The binder covers a largely helical surface of a pentatricopeptide repeat-containing protein, where a patch of tyrosine, leucine and alanine lies among charged side chains, many of them lysines.

Target sequence: MKESGSKPSTSTLNILINEYAKVDGAIESTKLLELMSQEENIQPNDRTYNHLVKAWCNRKNIKEARNVVYKMLASSGIYPNVVMYNTIARAYAEVAKTYKAEQMIFEMQTNKVAPNECACGIIVSGYSKEGNTTDALRFVYRMKELGL

The binder is an antibody Fv, which starts as: VH: QVQLVQSGAEVKKPGASVKVSCKASGYTFKKYYISWVRQAPGQGIEWMGWIRAKNDATNYAQKVQGRVTMTTDRSTSTAYMDLRSLRSDDTAVYYCARINYNSTFLSFYFTGMDVWGQGTTVTVSS VL: DVVMTQSPLSLPVTLGQPASISCRSSQSFEDSDGPTYLNWFQQRPGQSPRRLIYKISNRDSGVPDRFSGSGSGTDFTLKISRVEAEDVGFYYCMQITPSSWTFGGGTKVEIK

Everything said here about structures, outcomes and binding comes from computational prediction, not measurement. Numbering runs sequentially along each chain. Binder residues are marked heavy or light, and unmarked residues are the target's.

At the outset, heavy Y33 and CDR-H2 gather around L73, A74 and S75. CDR-H3 reaches from I27 across to N67 and K71, while the light chain meets R66 and Y70. Each candidate is compared with the parent sequence, meaning the best design so far.

The first candidate combines heavy A57V, heavy L106F, heavy S107E and light S32E, and it ranks better. Heavy V57 rests against S76 and G77, which alanine only grazes. In CDR-H3, heavy F106 keeps the backbone hydrogen bond to N67 and adds packing against I27, T30, W56 and E64, taking over T30 from heavy F105. Light E32 gives CDR-L1 a salt bridge to K97, while heavy E107 stays peripheral. The larger hydrophobic groups and the charge pair could all contribute, and all four edits carry forward.

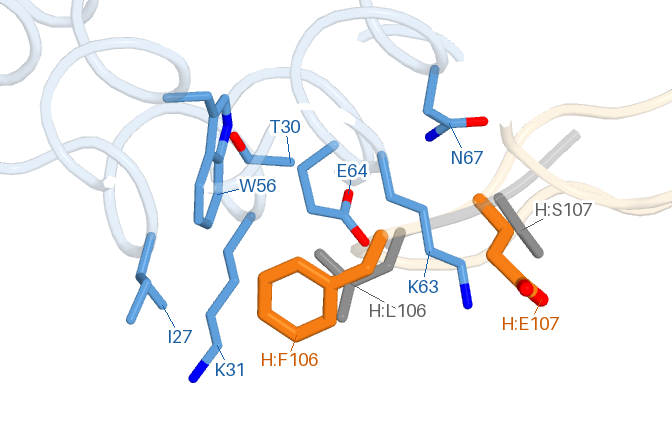
Heavy L106F and heavy S107E beside I27, T30, W56, E64 and N67, with old side chains gray, new ones orange and target residues blue. Only one of the repeated predictions is pictured each time, with dashes for its possible hydrogen bonds; some don't hold up in repeat predictions, and the text doesn't count them.

Heavy Y33I with light S99A ranks far worse. In the parent sequence, heavy Y33 of CDR-H1 lies against A74 and hydrogen bonds to its backbone, whereas light S99 hardly reaches the target. The candidate has no reliable pose to inspect, but I suspect the isoleucine, whose side chain cannot make that bond.

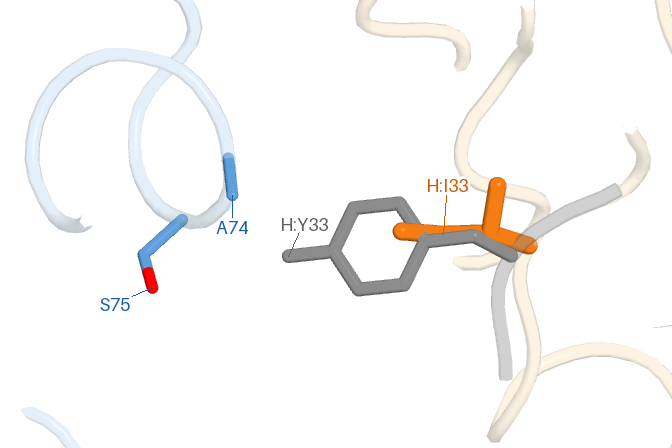
Heavy Y33I near A74 and S75.

Heavy Y33A, heavy K54Q, heavy T58S and heavy F108L are together predicted to be strongly deleterious. Again the complex cannot be placed with confidence. The two CDR-H2 positions have only glancing contacts to lose, so the likelier cause is removing the rings of heavy Y33, on A74, and heavy F108, on Y70, K71 and A74.

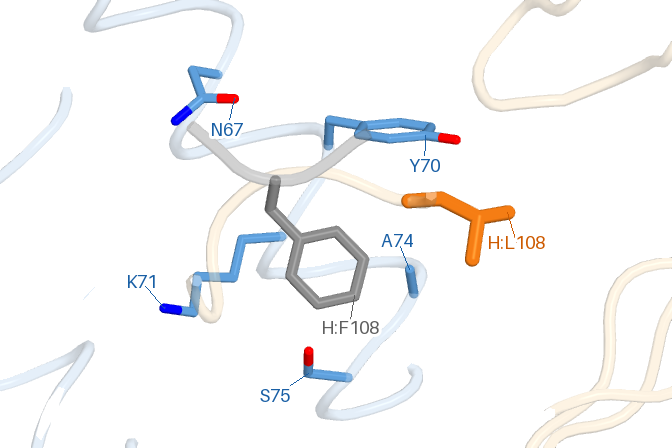
Heavy F108L laid onto the parent's pose, with N67, Y70, K71, A74 and S75.

Pairing heavy Y33N with heavy N55R also ranks far worse. The original residues hydrogen bond to the backbone of A74 and S75, respectively, and no trustworthy pose emerges without them. Both replacements can donate hydrogen bonds, which suggests that reach and shape matter here as well as polarity.

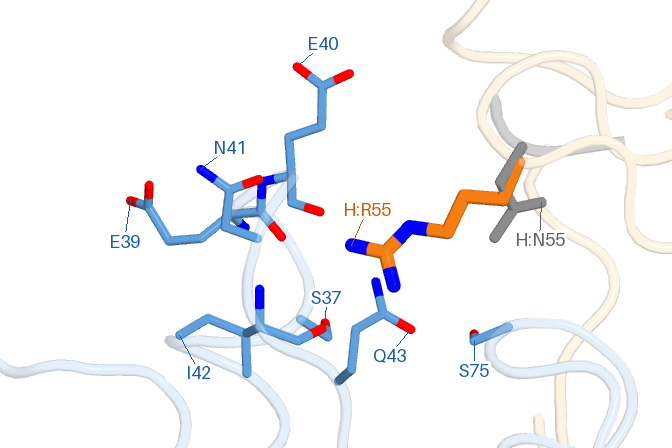
Heavy N55R laid onto the parent's pose, near S37, E39, E40, Q43 and S75.

Heavy S103N plus light E32D is predicted to be neutral, so the parent sequence stays. Heavy position 103 skims E34 and K71 with either residue. The shorter light D32 stops packing against K97 but keeps the salt bridge, so either acid seems to serve.

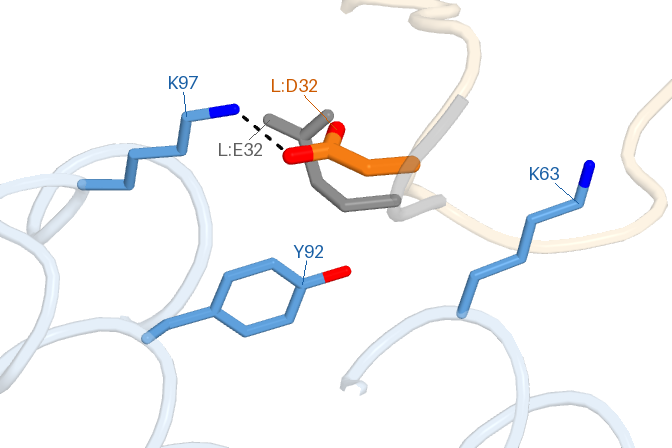
Light E32D with K63, Y92 and K97.

With light D33L, light I96L and light S99G, the ranking is essentially unchanged and nothing is adopted. Light L33 gives up the aspartate's hydrogen bond to Y92 and salt bridge to K100, and the two CDR-L3 positions remain marginal. Light E32 moves from K97 to K63 and Y92, and heavy K30 pairs with E40, perhaps offsetting the losses.

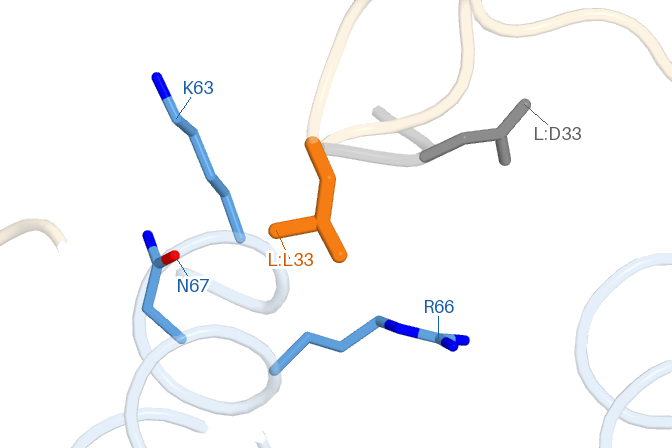
Light D33L near K63, R66 and N67, with the parent binder laid onto the candidate's pose.

A candidate carrying heavy F105P and light P98V ranks better and becomes the parent sequence. Heavy P105 keeps E34, lets go of K31 and gains a backbone hydrogen bond to K71, possibly because proline restrains CDR-H3. In CDR-L3, light V98 settles onto Y70, L73 and A74, a hydrophobic patch that proline only brushes. Either edit could account for the gain.

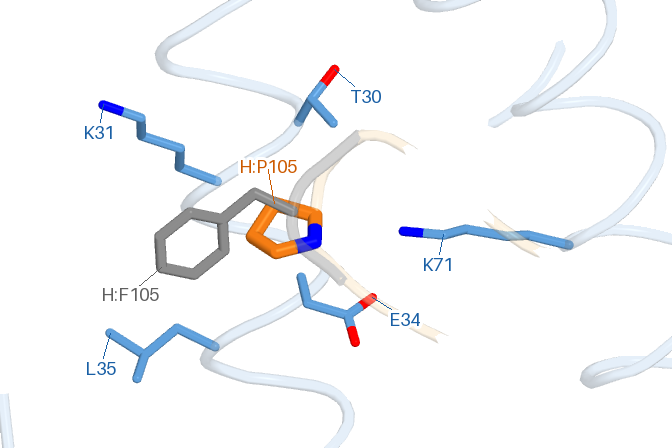
Heavy F105P among T30, K31, E34, L35 and K71.

The combination of heavy T58S, heavy F106I, heavy E107Q and light D33H ranks worse. Heavy I106 retains the backbone bond to N67 but loses the ring's packing against I27, T30, K31, W56 and E64. Light H33 leans on Y70 and forfeits the bonds to Y92 and K100. The other two positions make little contact before or after, so these losses are the likelier explanation.

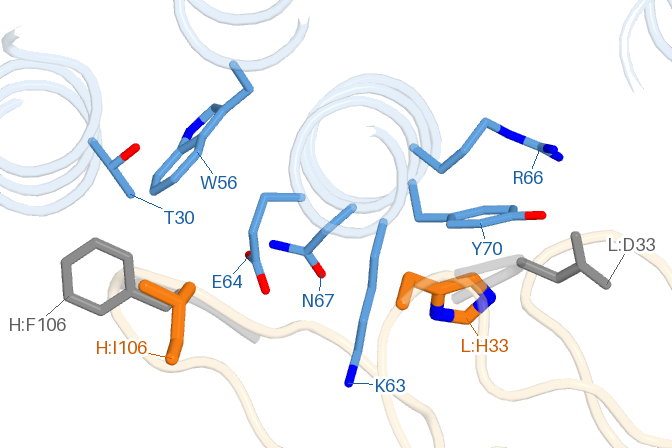
Heavy F106I and light D33H with T30, W56, E64, N67 and Y70.

Heavy E107I, light D31E and light G34N come out level with the parent sequence, which is retained. Heavy position 107 stays at the fringe whether charged or hydrophobic, and light E31 finds no stable partner. New hydrogen bonds from light N34 to Y70 and from heavy K54 to the S37 backbone may balance the lost salt bridge between light E32 and K97.

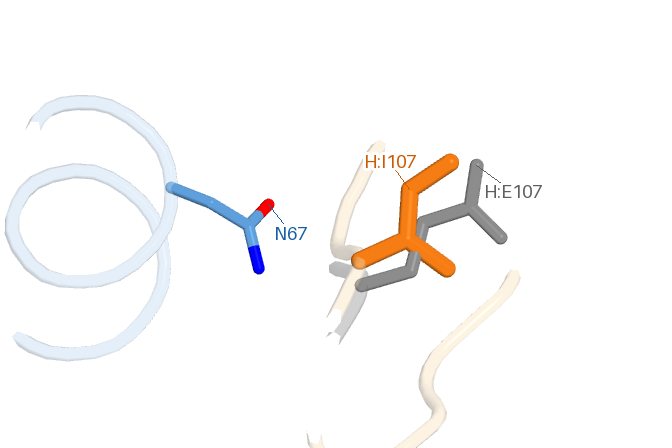
Heavy E107I beside N67.

Light G34V, light D60S and light S99L are jointly predicted to be beneficial, and all carry forward. Light L99 packs against L73, taking over from light V98, where serine makes no lasting contact. Light V34 only grazes R66 and Y70, and light S60 is off the interface. Extra hydrophobic cover is a plausible reason, although light D31 also gains a salt bridge to K100 and light D33 packs against K63 and Y92.

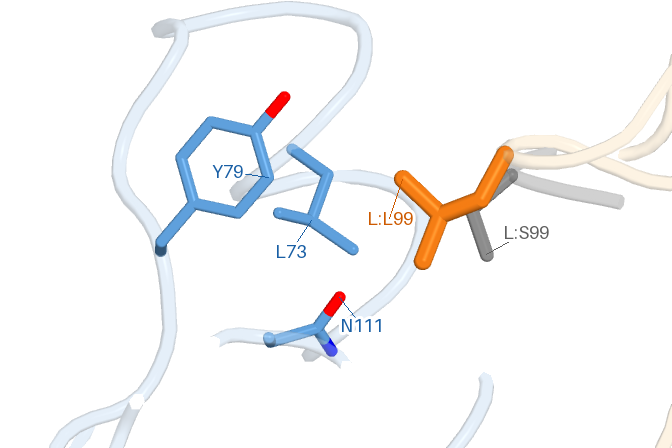
Light S99L with L73, Y79 and N111.

Heavy P105F and light L99S restore two starting residues, and the candidate ranks worse. Light S99 loses L73. Heavy F105 still bonds to K71 through its backbone, so that bond does not require proline, but it loses T30, and neighbouring heavy F106 loses T30 and K31. Proline may therefore help by seating the adjacent ring, though the two edits cannot be separated.

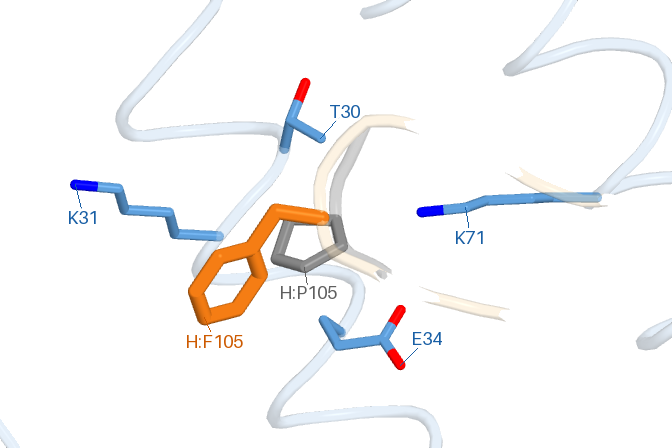
Heavy P105F beside T30, K31, E34 and K71.

Heavy K30T together with light I96Q is predicted to be deleterious. Threonine cannot maintain the lysine's salt bridge from CDR-H1 to E40, and light Q96 scarcely meets Y70. Elsewhere, heavy P105 loses its bond to K71 and Y70 trades light-chain packing for heavy F108. With other contacts gained as well, the cause is uncertain.

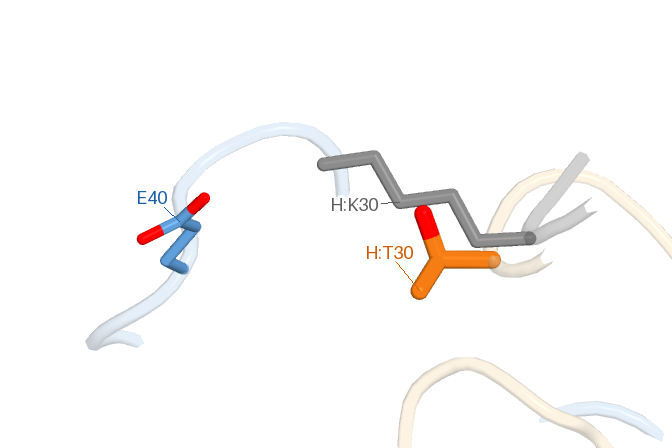
Heavy K30T next to E40.

Introducing heavy Y33H and heavy T104D gives a candidate that ranks better and takes over as the parent sequence. Histidine preserves the hydrogen bond to the A74 backbone without tyrosine's packing, and heavy D104 loses the backbone bond to K71. These local changes do not explain the gain. It may be indirect, since heavy F108 and heavy Y109 now pack against Y70 and the backbone of heavy F110 hydrogen bonds to it.

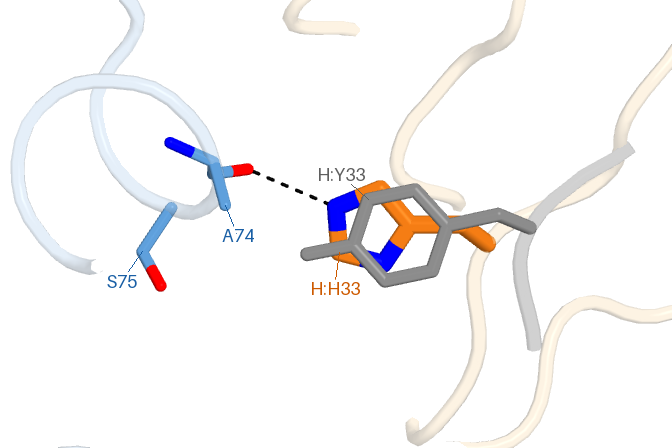
Heavy Y33H near A74 and S75.

Heavy S103N, heavy F106L and light D33I together rank worse. Heavy position 103 stays out of contact, and heavy L106 holds I27, T30 and W56 but not K31. Light I33 exchanges K63, Y92 and K100 for R66 and M104, while its acidic neighbours lose salt bridges to R66 and K97. Reduced packing and a disturbed charge network probably outweigh the gains, which include a salt bridge from heavy E107 to K63.

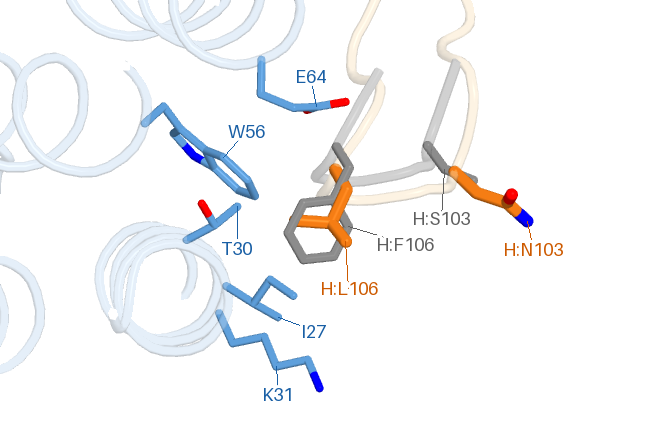
Heavy F106L and heavy S103N with I27, T30, K31, W56 and E64.

The best design overall is the one completed by heavy Y33H and heavy T104D: VH: QVQLVQSGAEVKKPGASVKVSCKASGYTFKKYHISWVRQAPGQGIEWMGWIRAKNDVTNYAQKVQGRVTMTTDRSTSTAYMDLRSLRSDDTAVYYCARINYNSDPFEFYFTGMDVWGQGTTVTVSS VL: DVVMTQSPLSLPVTLGQPASISCRSSQSFEDEDVPTYLNWFQQRPGQSPRRLIYKISNRSSGVPDRFSGSGSGTDFTLKISRVEAEDVGFYYCMQITVLSWTFGGGTKVEIK

It also carries A57V, F105P, L106F and S107E in the heavy chain, and S32E, G34V, D60S, P98V and S99L in the light chain. It ranks far better than the start, and its interface is predicted with confidence.

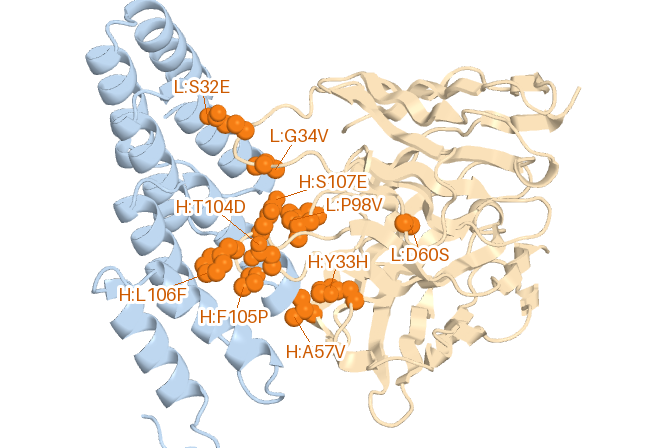
The whole final complex, with the target pale blue, the binder pale orange and side chains that differ from the start as orange spheres.

The predictions favor a binder that hydrogen bonds to the backbone of A74 and S75, using heavy R52, heavy N55 and a ring with a donor, histidine or tyrosine, at heavy position 33. Around Y70, L73 and A74 they favor hydrophobic cover from aromatics at heavy positions 50 and 108 to 110 and from light V98 and light L99, with heavy V57 on S76. The I27, T30 and W56 surface appears best served by heavy F106, preceded by proline. Acids at light positions 31 to 33 complement R66, K97 and K100, although individual salt bridges can be traded without evident cost.

The main thing to avoid is a nonaromatic residue at heavy position 33, which every candidate lacking a reliable pose shares. Aliphatic residues at heavy position 106 also look unfavorable, as does, less certainly, losing heavy K30. Because every edit comes in combination with others, each of these preferences remains an inference.